The starting design is a 77-residue, three-helix minibinder that lays its first two helices against 50S ribosomal protein L7ae from Synergistota. All structures and binding outcomes here are computed, not measured.

Target: MSQSKNEELMNILGLSRRAGILLIGQDHVFAAGRHNEKLVVIVTSDCSASVLRSLKPKVERGEAVLLKLDDTDRTALGSHLGVGSAQVVALPQGGLAKKVLAIYDRSDADEQNKSI

Starting design: SQAERAETYGEHVVIFLEDIIDKLRAGKINPPKLFPLLEEIEEFLKNNPSVSKKVRDRIEELISIVEKLLEEWLANN

Modelled complex:
Amino acid sequence: MSQSKNEELMNILGLSRRAGILLIGQDHVFAAGRHNEKLVVIVTSDCSASVLRSLKPKVERGEAVLLKLDDTDRTALGSHLGVGSAQVVALPQGGLAKKVLAIYDRSDADEQNKSI
Amino acid sequence: SQAERAETYGEHVVIFLEDIIDKLRAGKINPPKLFPLLEEIEEFLKNNPSVSKKVRDRIEELISIVEKLLEEWLANN
């Protein structure tokens, strides 16, 4: 993941945290997604295999989309969010979740082609 | 450049405020948490005069909408 993409994602997560709409931690993320509300779930580079296995049913049922921060571990994410440590967070459906998906899917090749 | 980063952040603030307005109208957000955040966004605009007029004007418009919704919430609670 490019440094620019990671910075943009972290800015959105920070705004979402301060507004109180970011779901932080596996218990909150696992409880969410009721009423066919699809989550954008974001995990750290060092997210545990146990958490990933627990998220798999939600992804398979279409209740979540799973994104991974390749360059941010749980200490870095937690420090950014002011919670010490966080390995999984989620955004509920809405404009911010759509923007996160768009930023994440933006490729380095597309950015290089724009430079030409 | 710092100007390009400020412009990009301002664009994200626009999308954030639009999403917040939708959530406020749906009763899906705790309104008191928004007061200090609006102050932070206003400070961002003061500290970043390079942000385009388009983005700045849109942010100010959206802040006005959020403030009206918060006033309505205060009047009823």

Along binder helix 1, R5, T8, Y9 and H12 meet the target helix bearing E7, E8, N11 and I12. Binder I15 lies against target G95, L96 and K99, and binder F16 against target L15, A19 and L96. Binder D19 and K23 hydrogen-bond to the target backbone at G95 and Q93, respectively, while K23 and the binder loop residue I29 touch target I21. From binder helix 2, L34, L37 and E40 cover target R18 and A19.

Each mutation changes the binder, and each mutant is compared with the working design, the best one so far.

We begin with K33P in helix 2, where the lysine grazes target R18, A19 and G20. Of the two, the starting design and the mutant, the better predicted binder is the mutant, so K33P is carried forward. Proline only brushes target R18 and A19, and contacts do not explain the gain. Its ring may steady the backbone near the start of the helix.

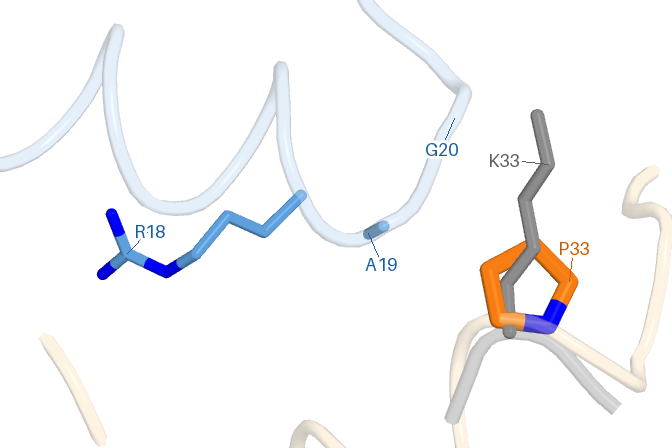
K33P beside target R18, A19 and G20, with the old side chain gray, the new one orange and target residues blue. In every panel, a dashed line is a polar contact in that particular model; the text follows the consensus of the predictions, so the two can differ.

F16H changes the phenylalanine resting on target L15, A19 and L96. Computationally, this mutant binds far less favorably than the working design, and F16 stays. It cannot be placed on the target with confidence, so its contacts are unknown. A polar imidazole probably suits this nonpolar patch poorly, since burial costs it hydrogen bonds to water.

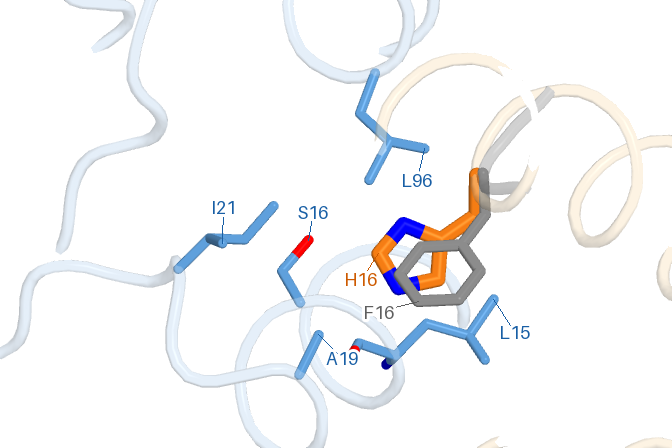
F16H laid onto the working design's pose, with target L15, A19, I21 and L96.

F16W puts a larger ring at the same position, facing target L15, A19 and L96. The predicted verdict is strongly destabilizing for binding, and the mutation is dropped. Again there is no reliable binding geometry to inspect. Tryptophan is largely hydrophobic, so the likely problem is bulk.

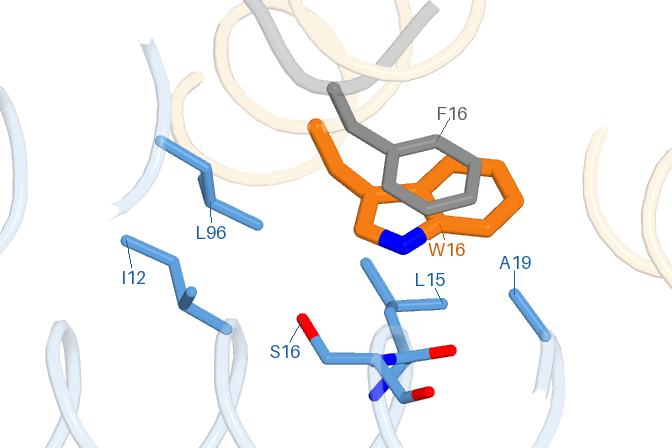
F16W with target I12, L15, A19 and L96.

P33M replaces the proline that skims target R18 and A19. Between this mutant and the working design, the working design is predicted to bind far better, and P33 remains. Methionine does settle against target G20, but an added contact need not be a favorable one. It may crowd that spot while giving up proline's rigidity.

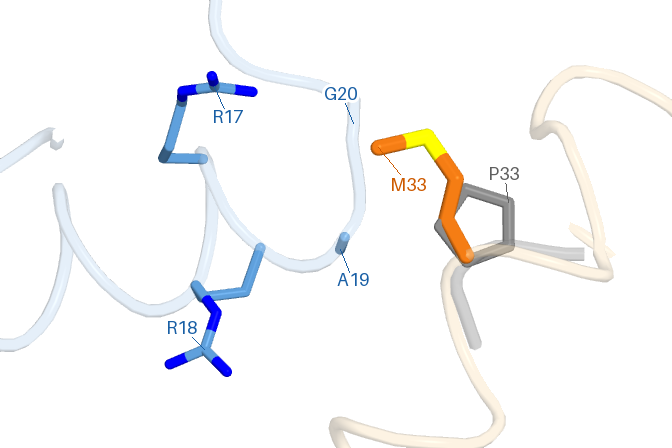
P33M beside target R17, R18, A19 and G20.

H12I removes a helix 1 histidine that hydrogen-bonds to target E8 and leans on target E8 and I12. In the calculation, the mutant binds more favorably than the working design, and H12I joins K33P. The isoleucine touches both target residues without the hydrogen bond, and binder Y9 loses a contact with target L15. A nonpolar partner for target I12 seems to outweigh these losses, perhaps because water can satisfy the glutamate equally well.

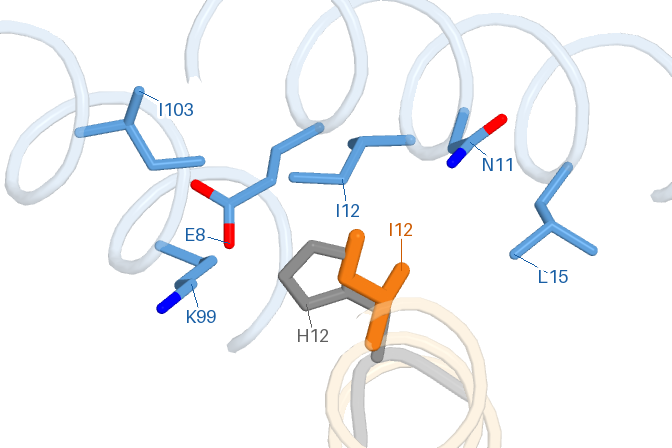
H12I among target E8, N11, I12 and L15.

K68G removes a helix 3 side chain that has no lasting contact with the target. The predicted effect on binding is neutral, and K68 is retained. Glycine makes no steady contact either. It generally weakens helices, but any such cost does not show in this comparison.

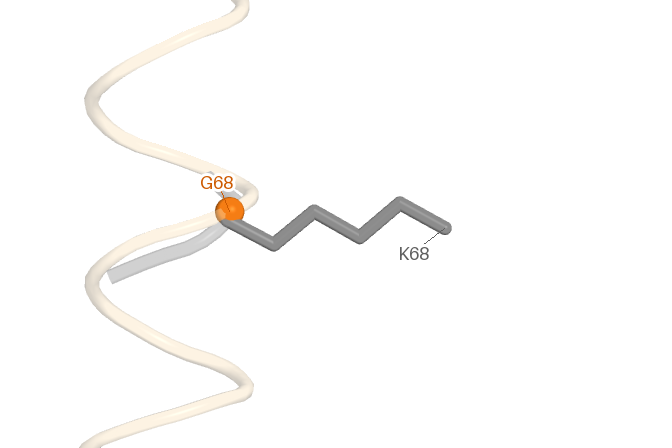
K68G, with no target residue close enough to draw.

E43R reverses the charge of a helix 2 residue with no regular target partner. Neither the mutant nor the working design is the clearly better predicted binder, so E43 stays. Arginine also finds no partner, which probably explains why the sign of the charge matters so little.

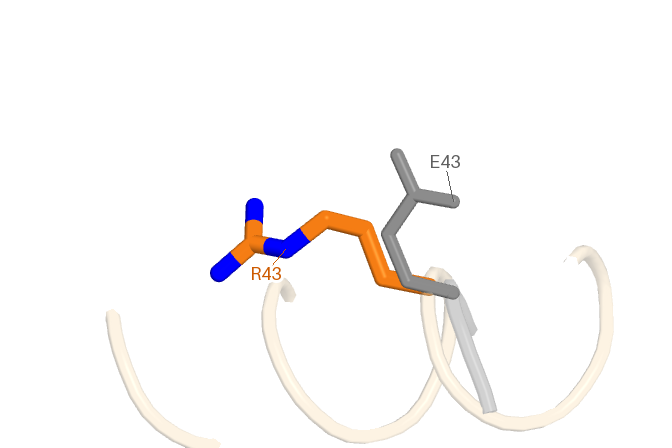
E43R, with no target residue near enough to show.

L37Y enlarges the helix 2 leucine that lies against target R18 and A19. As modelled, the mutant binds much less favorably than the working design and is set aside. Tyrosine keeps those contacts, reaches target L15 and hydrogen-bonds to target R18, so the contacts alone do not account for the loss. One possibility is that making room for the ring strains the fit of the two proteins.

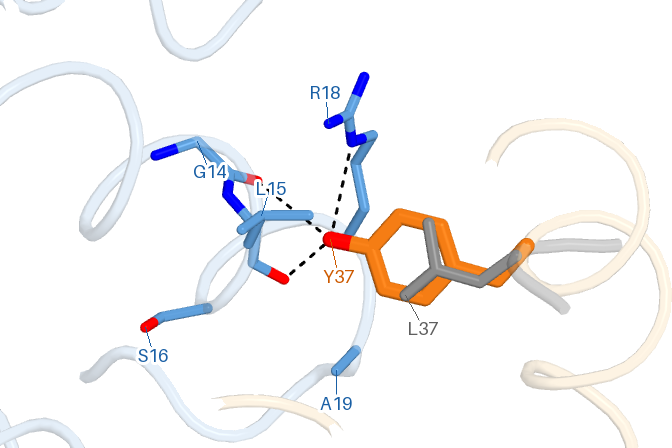
L37Y with target L15, R18 and A19.

E67K reverses a charge on helix 3, where the glutamate does not engage the target. The computed verdict is neutral for binding, and E67 is kept. Lysine likewise stays clear of the target. Binder D19 loses its packing against target L96, apparently at little cost.

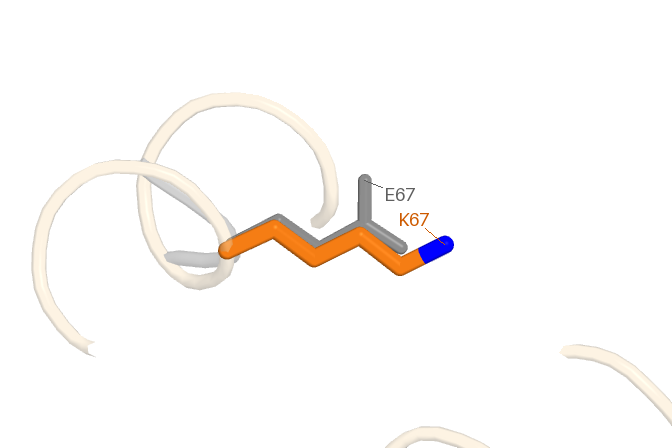
E67K, with no target residue in drawing range.

A75R puts a long, charged side chain near the end of helix 3, where alanine has no steady target contact. Prediction favors neither the mutant nor the working design, and A75 remains. The arginine gains no contact, presumably because it sits too far from the interface.

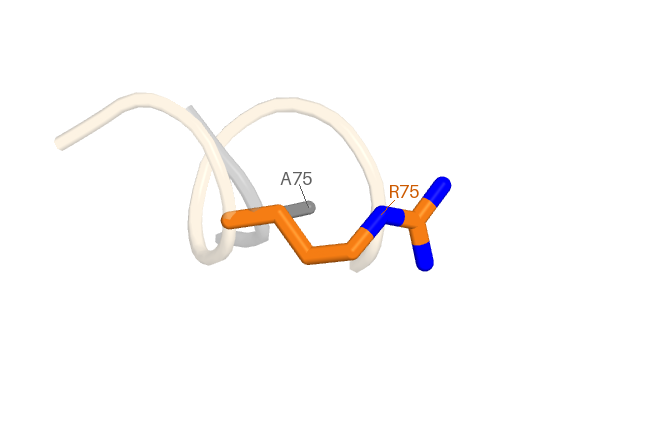
A75R, with no target residue close enough to appear.

F16L returns to the phenylalanine on target L15, A19 and L96. Computationally, the mutant binds better than the working design, which now becomes K33P+H12I+F16L. Leucine keeps target L15 and L96 but gives up A19.

Other contacts shift as well. Binder Y9 regains target L15, binder E40 packs against target R18, and binder D19 trades its packing on target L96 for a hydrogen bond to that residue's backbone. Binder K23 loses its bond to target Q93, and binder L37 leaves target R18. Together with histidine and tryptophan, this suggests a site for a nonpolar side chain of moderate size, which may let the neighbors seat better.

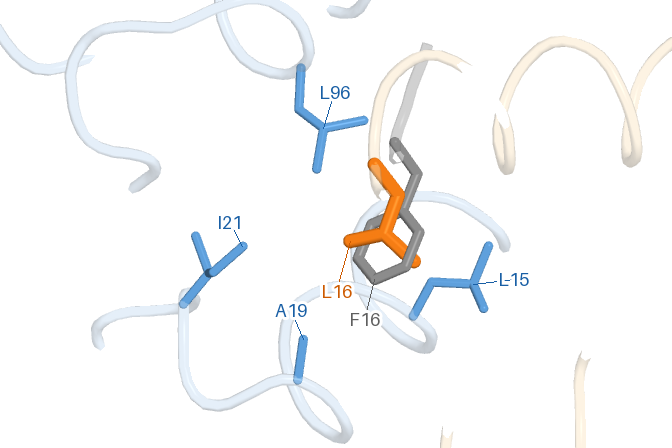
F16L among target L15, A19, I21 and L96.

D19T replaces the aspartate that nestles against target G94 and G95 and hydrogen-bonds to the backbone of target G95 and L96. The change is predicted to destabilize binding and is not kept. Threonine only grazes target I21 and L96, and the backbone bonds are gone. Packing is also lost between binder I12 and target E8, and between binder E40 and target R18. Backbone NH groups at the start of a helix make good partners for a carboxylate, and a short hydroxyl side chain probably cannot stand in for it.

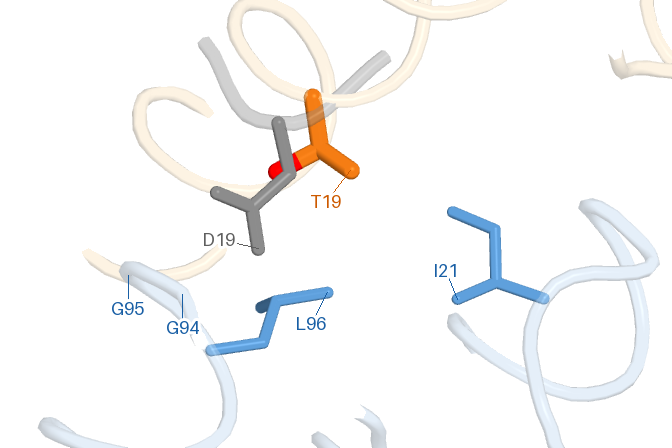
D19T beside target I21, G94, G95 and L96.

V13K introduces a charge where valine lightly touches target L15. Of the two designs, neither is expected to bind better, so V13 stays. Lysine touches that leucine just as lightly. Binder Y9 shifts from target L15 to E8, while binder I12 and E40 lose their packing on target E8 and R18, respectively. Position 13 probably lies at the rim, where a charge can reach water.

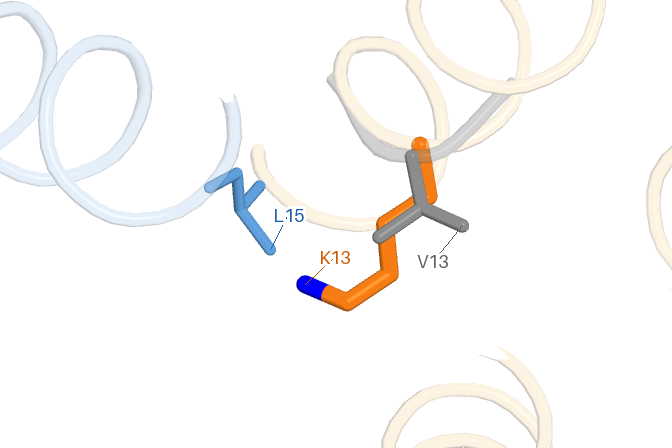
V13K next to target L15.

K23R exchanges one positive side chain for another where lysine rests on target I21. In the calculation, the mutant binds comparably to the working design, and K23 is retained. Arginine rests on the same isoleucine, suggesting that either aliphatic stem will serve.

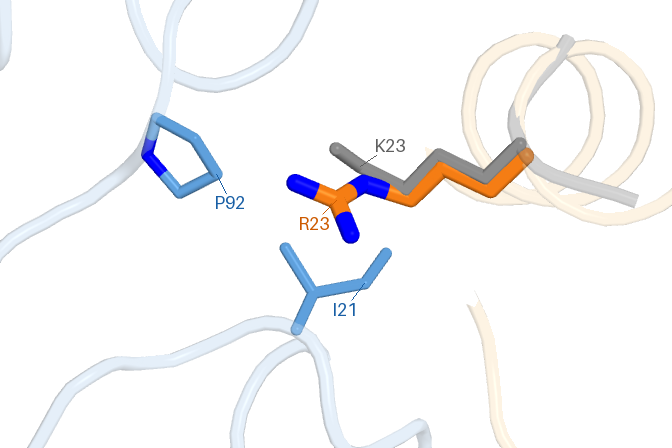
K23R near target I21 and P92.

D57E lengthens an acidic helix 3 residue that has no consistent target contact. The predicted verdict is neutral, and the working design is unchanged. Glutamate makes no steady contact either, so the interface probably feels little of the change.

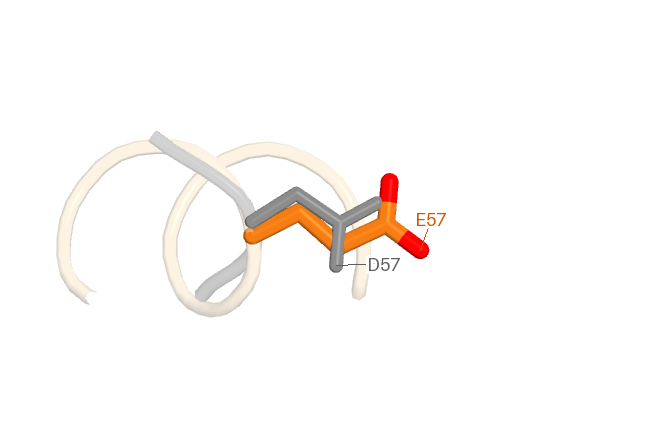
D57E, with no target residue near enough to draw.

D19S puts serine in place of the aspartate bonded to the backbone of target G95 and L96. Here the better predicted binder, by a wide margin, is the working design, and D19 stays. Serine lies against target L96 without those bonds, and the salt bridge from binder R5 to target E7 disappears. As with threonine, the missing carboxylate is the likely cause, though the contacts do not settle why serine fares worse.

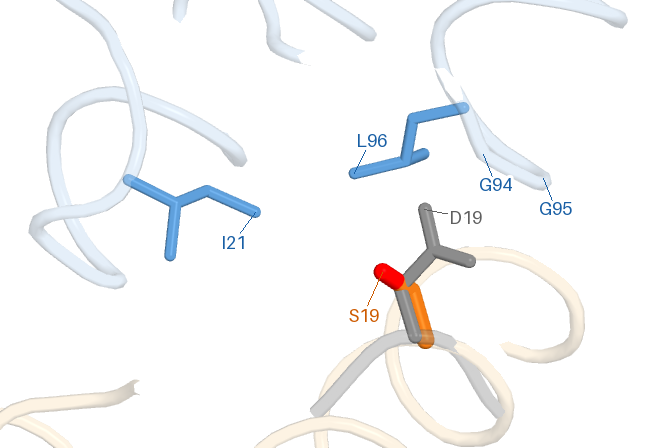
D19S beside target I21, G94, G95 and L96.

R5M removes the helix 1 arginine that lies along target E7 and forms a salt bridge with it. Computationally, the mutant binds about as well as the working design, which keeps R5. Methionine scarcely reaches target E7. The salt bridge therefore seems to add little, as is common for ion pairs exposed to water, and its loss is unlikely to explain D19S by itself.

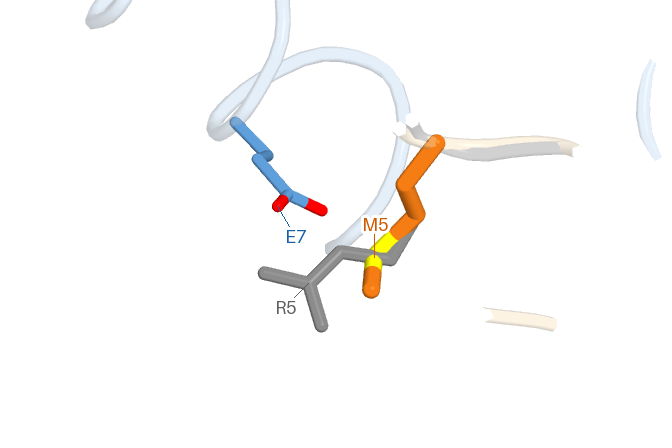
R5M next to target E7.

The best design of the series is K33P+H12I+F16L. It is predicted to bind far better than the starting design, with a confidently modelled interface.

Final design: SQAERAETYGEIVVILLEDIIDKLRAGKINPPPLFPLLEEIEEFLKNNPSVSKKVRDRIEELISIVEKLLEEWLANN

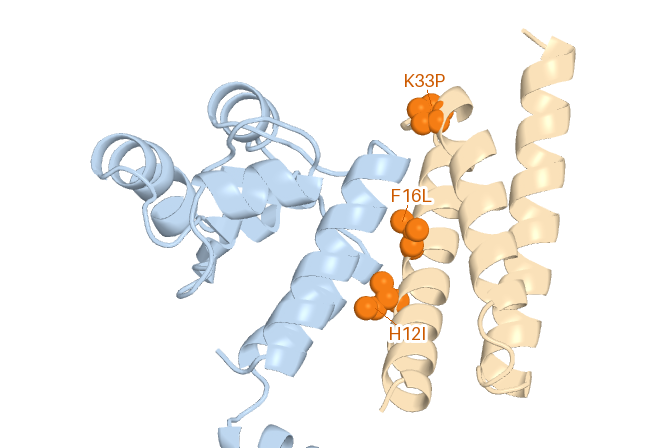
The final complex, with the target pale blue, the binder pale orange and the side chains changed by K33P+H12I+F16L as orange spheres.

For this target, the predictions favor a nonpolar face of moderately sized side chains beside a well-placed carboxylate. On binder helix 1, that means isoleucine at 12 against target E8 and I12, leucine at 16 against target L15 and L96, and aspartate at 19 bonded to the backbone of target G95 and L96. On helix 2, they favor proline at 33 and leucine at 37 near target A19. Binder T8, Y9, I15, I20, I29, L34 and E40 also line the interface, though no mutant tests them.

The predictions tolerate the substitutions tried at binder positions 5, 13 and 23, and show no gain from those away from the target. What they disfavor is a polar or oversized ring at 16, methionine at 33, tyrosine at 37, and a small hydroxyl side chain in place of D19.